Helical minibinder design against a streptococcal replication initiation protein

This site on the Streptococcus replication initiation protein mixes nonpolar side chains and exposed strand backbone with charges of both signs. A binder has to cover the greasy surface while compensating the polar groups it takes out of water.

Target sequence: RSQYYSFKLAELAQIKSKYAIVLMKIWEANRYKNQRVTTITGDLDEWQDWFLGDERRMAPAIFVRNCLKVGAEELESKLDVDIYLNVVKNGRKVVGYEMTITDNRQPTTAEIIQEAEKNSHQTDIYDYL

Starting binder, 80 residues: SIIELLYYTMKDIEEEYSGYEFSDDVNLARFILESVYEKYEKLKSSGKLTKKKFKMLAKNAENMFDAFVDALEEFLEENQ

Here is the predicted structure of the unmutated complex.
Amino acid sequence: RSQYYSFKLAELAQIKSKYAIVLMKIWEANRYKNQRVTTITGDLDEWQDWFLGDERRMAPAIFVRNCLKVGAEELESKLDVDIYLNVVKNGRKVVGYEMTITDNRQPTTAEIIQEAEKNSHQTDIYDYL
Amino acid sequence: SIIELLYYTMKDIEEEYSGYEFSDDVNLARFILESVYEKYEKLKSSGKLTKKKFKMLAKNAENMFDAFVDALEEFLEENQ
Repeated sequence: RSQYYSFKLAELAQIKSKYAIVLMKIWEANRYKNQRVTTITGDLDEWQDWFLGDERRMAPAIFVRNCLKVGAEELESKLDVDIYLNVVKNGRKVVGYEMTITDNRQPTTAEIIQEAEKNSHQTDIYDYL
Repeated sequence: SIIELLYYTMKDIEEEYSGYEFSDDVNLARFILESVYEKYEKLKSSGKLTKKKFKMLAKNAENMFDAFVDALEEFLEENQ
């Protein structure tokens, strides 16, 4: 499976709110392996469908305050991630949300190799000798 | 900082129109910009505000202030 570094059991055990759990599931479904930045876009109704299912709708602004902000703040406080929420507009009308999640947890193998290569380039063998 | 400028400008505009009940579109932009400002302040006060995080928050604040202005202009046109 391609679930390497998705979530550690200890990290999952810390998450308490259902909105943080839903957001974790949405994040995992949208991740590409080897990418540290995930962008999740959807219209206003899609996001409420993901978080609320068949529960009653709420005004988009209230949904942000009560659901998106709550979930994102819990994830940021308990995982090593950065979450940025923006809107998607058509003209002057807001029609959706765009959430960007940066995963700052363990570096990927590619990042480890790139860092090692950068360090070896800066370390001249003649300096060592 | 640009984040403080945009946030307090929004708050001044909000107070100027305090007799109005804003549309959901206006409130949406307000609430997200407020959240951006809160995150900026928390990171700054805790010493965790990096240059990279500041750039991301500043871009976020600019986008949300633009959305706030757009929504407010439409709201005011509808209430004249």

The structures and binding outcomes described here were all computed, with no experimental measurements behind them. The starting binder, which served as the first lead, faced the target with helices 2 and 3. All replacements were made in the binder.

1. The first design examined Glu38Gln + Lys39Trp, and predicted binding was greatly diminished. On helix 2, Glu38 had formed a salt bridge with target Lys69, while Lys39 had paired with target Glu76 and rested against target Tyr84. The variant could not be placed reliably. Removing these complementary charges was a plausible cause, though neither replacement was isolated.

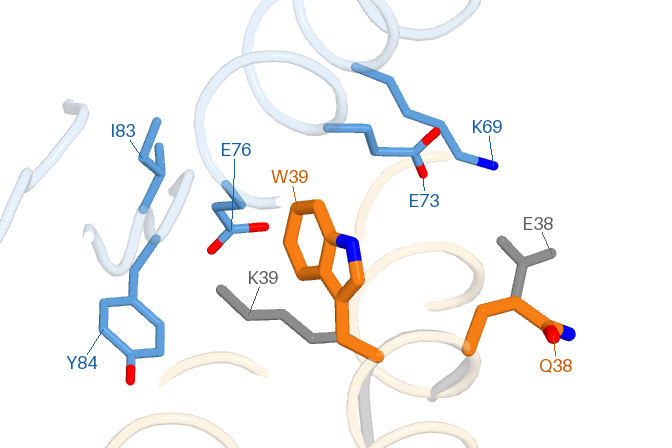
Lys39Trp + Glu38Gln are overlaid on the earlier pose, with old side chains gray, new ones orange, and target residues including Lys69, Glu76 and Tyr84 blue. The close-ups each come from a single predicted structure, whose polar contacts are dashed; only those that persist from model to model count as bonds in the text.

2. When the binder underwent Asp25Thr + Glu73Arg, its complex was predicted to form far less readily. Binder Asp25 had paired with target Lys93, and binder Glu73 with target Arg92. No dependable arrangement emerged, perhaps because this basic target loop now met a neutral side chain and a repelling one.

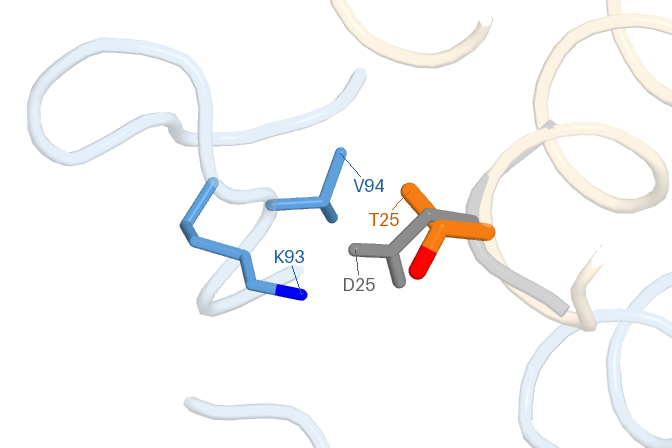
Asp25Thr is overlaid on the earlier pose beside target Lys93 and Val94.

3. After Glu74Val, the binder was expected to hold the target more tightly than the current lead did. Glu74, on helix 3, had made no lasting contact, whereas valine lay against target Arg92. Arginine's hydrocarbon stem can support nonpolar packing, which may explain the gain. This design became the current lead.

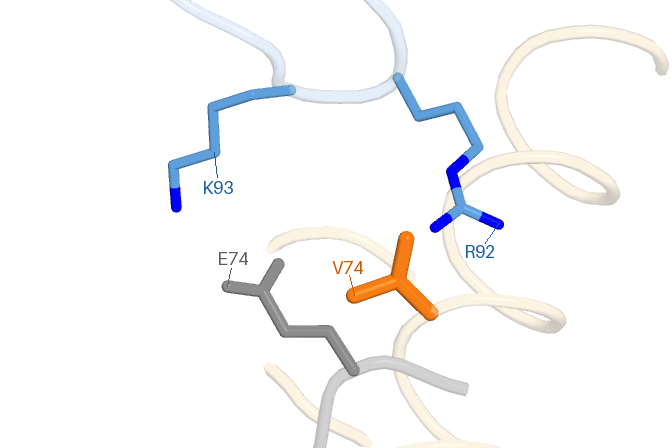
Glu74Val is shown with target Arg92 and Lys93.

4. Under Glu38Arg + Glu73Asp, computed affinity fell steeply, and the pair was set aside. The binder's placement became uncertain. Arginine put a positive charge where Glu38 had attracted target Lys69, and the shorter aspartate may have reached target Arg92 less easily.

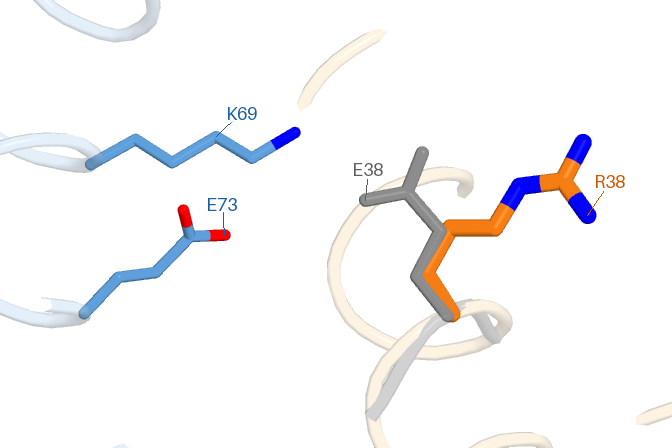
Glu38Arg is shown with target Lys69 and Glu73.

5. This design examined Leu28Gln + Phe31Leu, which sharply reduced predicted binding. Leu28 had nestled among target Pro60, Ala61, Val64, Val94 and Tyr97, and Phe31 had covered target Ala61 and Arg65. Neither new residue stayed in contact, and the binder shifted, pulling its Asp24 off target Ala59 and Ala61. A polar amide probably suited this nonpolar patch poorly, although losing the aromatic ring may also have mattered.

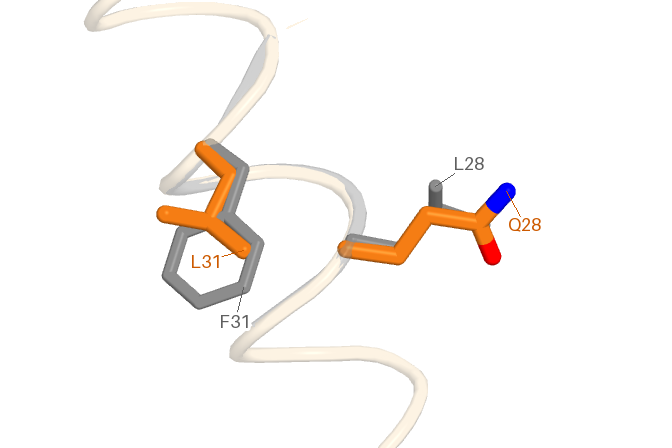
Leu28Gln + Phe31Leu are shown with the old binder overlaid on the new pose.

6. With Ile32Ala + Met56Glu, the modelled complex formed much less readily. Ile32 had touched target Val64 and Leu85, and Met56 had leaned on target Tyr84. No convincing bound structure remained. Shrinking one hydrophobic side chain and charging the other could each have undermined the packing.

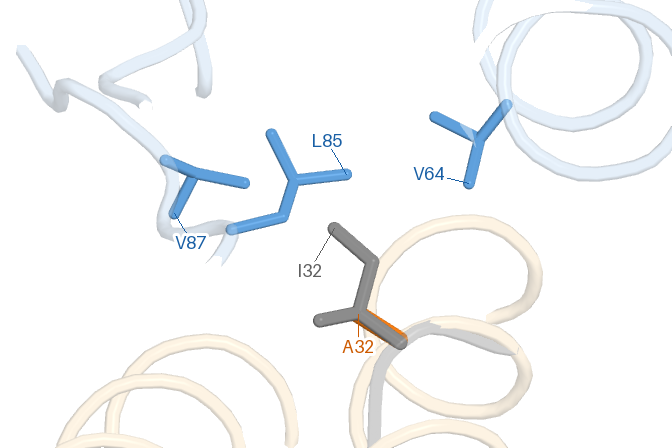
Ile32Ala is overlaid on the earlier pose near target Val64, Leu85 and Val87.

7. After Leu28Tyr, the predicted hold was far looser than the current lead's. The binder adopted a different pose, with tyrosine making no persistent target contact. Leucine's niche around target Pro60, Val64 and Val94 apparently could not accommodate a larger, hydroxyl-bearing ring.

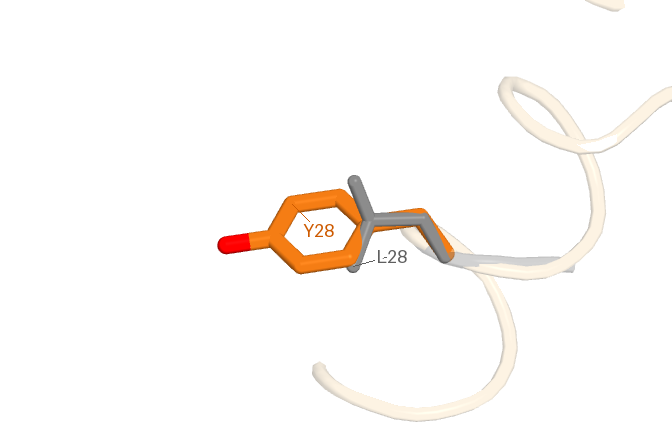
Leu28Tyr is shown with the old binder overlaid on the new pose.

8. Under Glu38Tyr, predicted affinity dropped sharply. This replacement alone left the binder without a trustworthy placement. Glu38's attraction to target Lys69 therefore seemed to outweigh any repulsion from nearby target Glu73, consistent with the earlier glutamine and arginine variants.

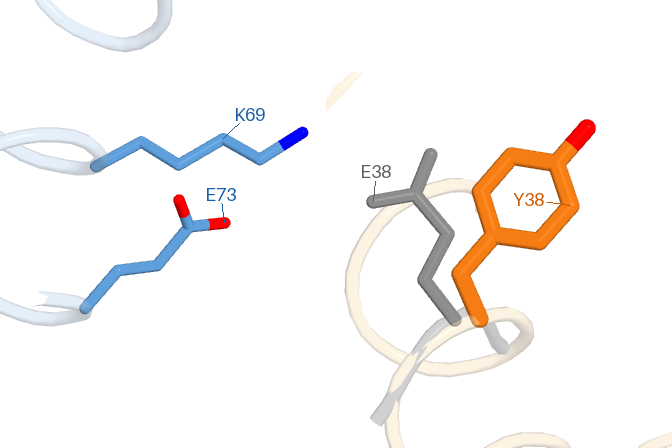
Glu38Tyr is shown beside target Lys69 and Glu73.

9. Here Asp25Ala + Ile32Tyr was examined, and computed binding was much diminished. Alanine could not keep the salt bridge to target Lys93, while tyrosine may have crowded target Val64 and Leu85. The bound geometry was unresolved, and either replacement could have been responsible.

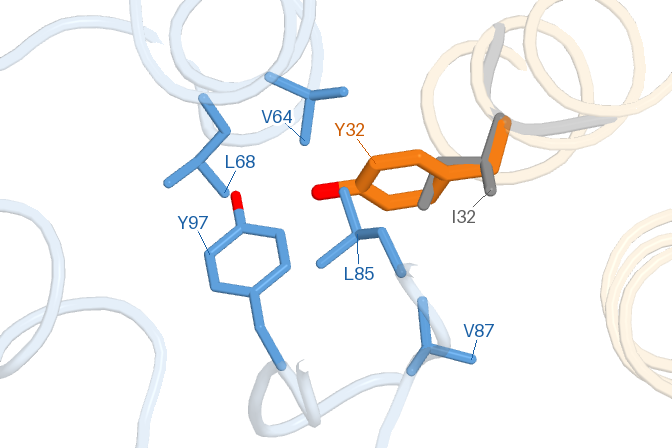
Ile32Tyr is overlaid on the earlier pose near target Val64, Leu68, Leu85, Val87 and Tyr97.

10. When the binder took on Ile32Asp + Lys53Gln, its complex was expected to form far less readily. No reliable structure resulted. Burying aspartate against target Val64 and Leu85 would probably be costly, and glutamine lacked the charge with which Lys53 had engaged target Asp82.

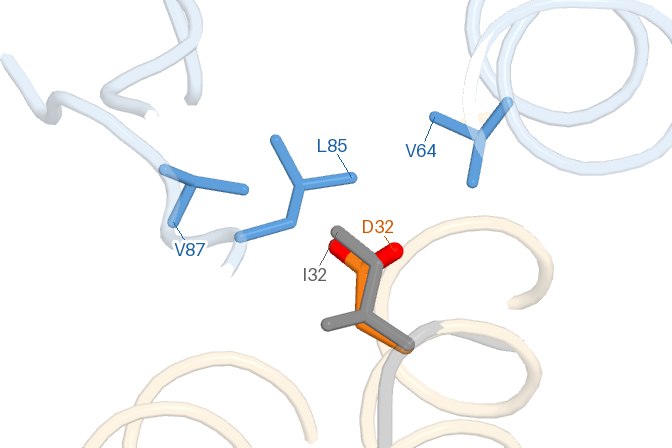
Ile32Asp is overlaid on the earlier pose near target Val64, Leu85 and Val87.

11. After Lys52Glu + Asn60Ser, the modelled binder held on more tightly than the current lead. On helix 3, Lys52 had lacked a regular partner, but glutamate formed a salt bridge with target Arg36. Serine preserved asparagine's hydrogen bond to the backbone of target Leu85. Binder Lys39, Met56 and Asn63 also gained contacts with target Asp82, Thr100 and Asn86, respectively. The new charge pair plausibly helped, but its share was not isolated. Both replacements were carried forward.

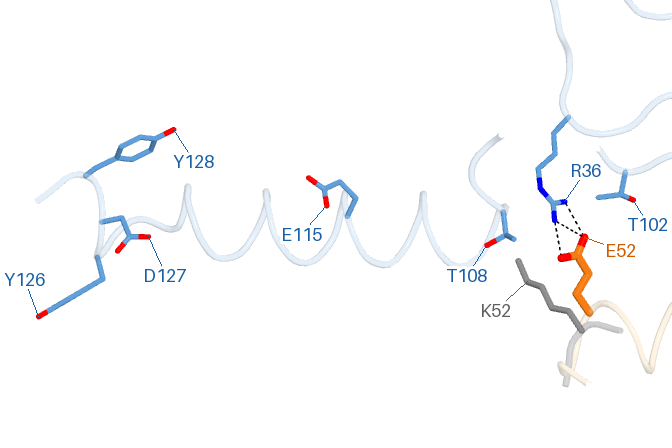
Lys52Glu is shown with target residues including Arg36 and Thr102.

12. Under Asp24Glu + Ile32Met, computed affinity hardly moved, and the current lead was retained. Glutamate kept the hydrogen bond to the backbone of target Ala61 but no longer packed against that residue. Methionine maintained contact with target Val64 and Leu85 and extended to Val87 and Tyr97. Binder Ser60 gained a hydrogen bond to target Asn86, while binder Lys39 lost its bridge to target Asp82. These changes may have offset one another.

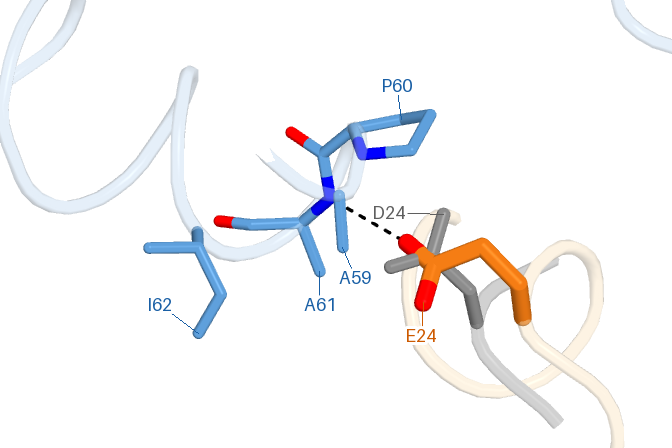
Asp24Glu is shown with target Ala59, Pro60, Ala61 and Ile62.

13. This design examined Glu77Phe, which left predicted binding essentially unaffected and was not adopted. Glu77 had paired with target Arg92, whereas phenylalanine found no stable partner, and binder Asp25 lost its packing against target Lys93. The Glu77 bridge seemed dispensable, perhaps because binder Glu73 also served Arg92.

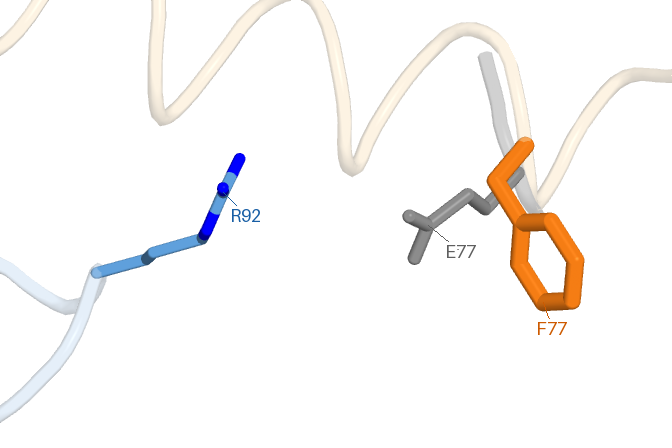
Glu77Phe is shown with target Arg92.

14. With Phe31Leu + Lys39His, the complex was predicted to form much less readily. Phe31 had lain against target Ala61 and Arg65. Lys39 had bridged target Glu76 and Asp82 and hydrogen-bonded to the backbone of target Ile83. The variant had no well-defined placement. Shorter, mostly neutral histidine probably could not fill lysine's role, but Phe31Leu, also present in design 5, remained a suspect.

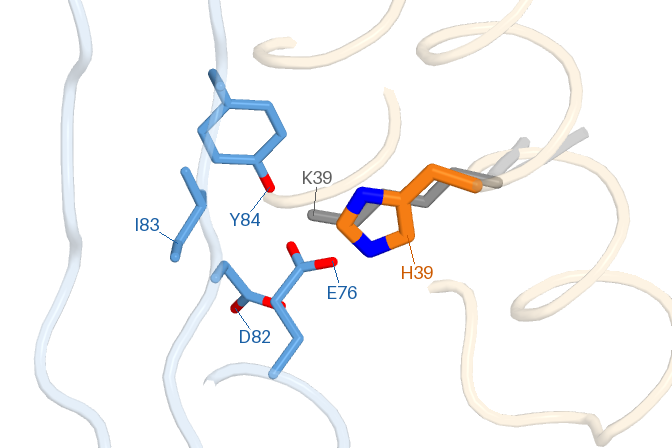
Lys39His is shown with target Glu76, Asp82, Ile83 and Tyr84.

15. After Asp24Met + Met64Thr, the computed hold was looser than the current lead's. Met24 still touched target Ala59, Pro60 and Ala61, but the backbone hydrogen bond disappeared. Thr64 gave up methionine's contacts with target Asn86 and Val87. Binder Phe31 moved off target Ala61 onto Val64 and Lys69, while binder Asp25 and Ile32 lost packing against target Lys93 and Val64, respectively. Losing the hydrogen bond may have unsettled helix 2, though threonine could have contributed.

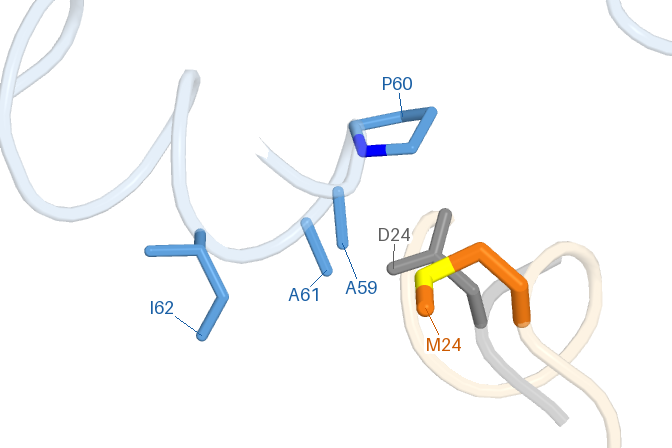
Asp24Met is shown with target Ala59, Pro60, Ala61 and Ile62.

16. Under Lys53Arg + Met64Ala, predicted affinity moved upward, and both replacements were kept. Arginine preserved lysine's packing and salt bridge with target Asp82, while alanine fell short of target Asn86 and Val87. Binder Ile32 lost contact with target Val64, as did binder Lys39 with target Asp82. The contacts did not explain the gain, although Met64's packing was evidently not essential.

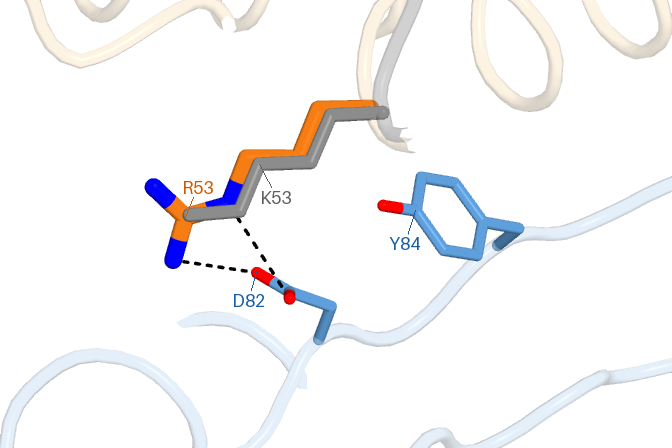
Lys53Arg is shown with target Asp82 and Tyr84.

Design 16 was the best overall, with far stronger predicted binding than the start and a confidently modelled interface. It carried Lys52Glu + Lys53Arg + Asn60Ser + Met64Ala + Glu74Val.

Final sequence: SIIELLYYTMKDIEEEYSGYEFSDDVNLARFILESVYEKYEKLKSSGKLTKERFKMLAKSAENAFDAFVDALEVFLEENQ

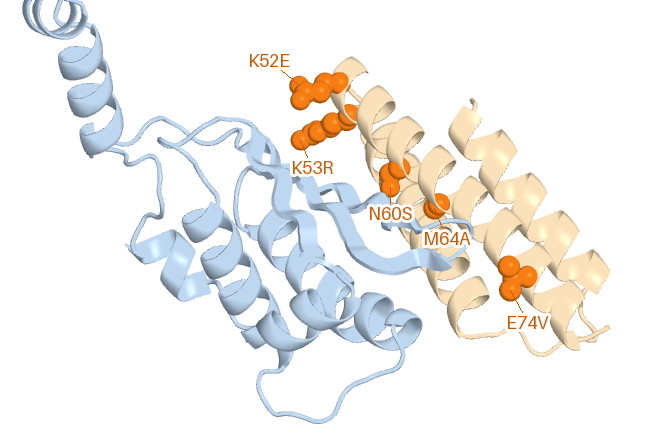
The final complex is shown with the target pale blue, the binder pale orange, and side chains that differ from the start as orange spheres.

On binder helix 2, the predictions favored a nonpolar center flanked by matched charges. Single replacements gave the clearest support to Leu28, in the patch around target Val64 and Val94, and to Glu38, opposite target Lys69. Paired replacements suggested keeping a hydrogen-bond acceptor at 24, an acid at 25, phenylalanine at 31, isoleucine or methionine at 32, and lysine at 39.

On helix 3, they favored valine at 74 against target Arg92. With less certainty, they supported acids at 52 and 73 for target Arg36 and Arg92, a base at 53 for target Asp82, methionine at 56 over target Tyr84, and a small polar residue at 60 for the target's strand backbone. Positions 64 and 77 could spare their contacts. The predictions argued against polar or bulkier residues at 28 and removal of the acid at 38, and more tentatively against tiny, charged or aromatic residues at 32.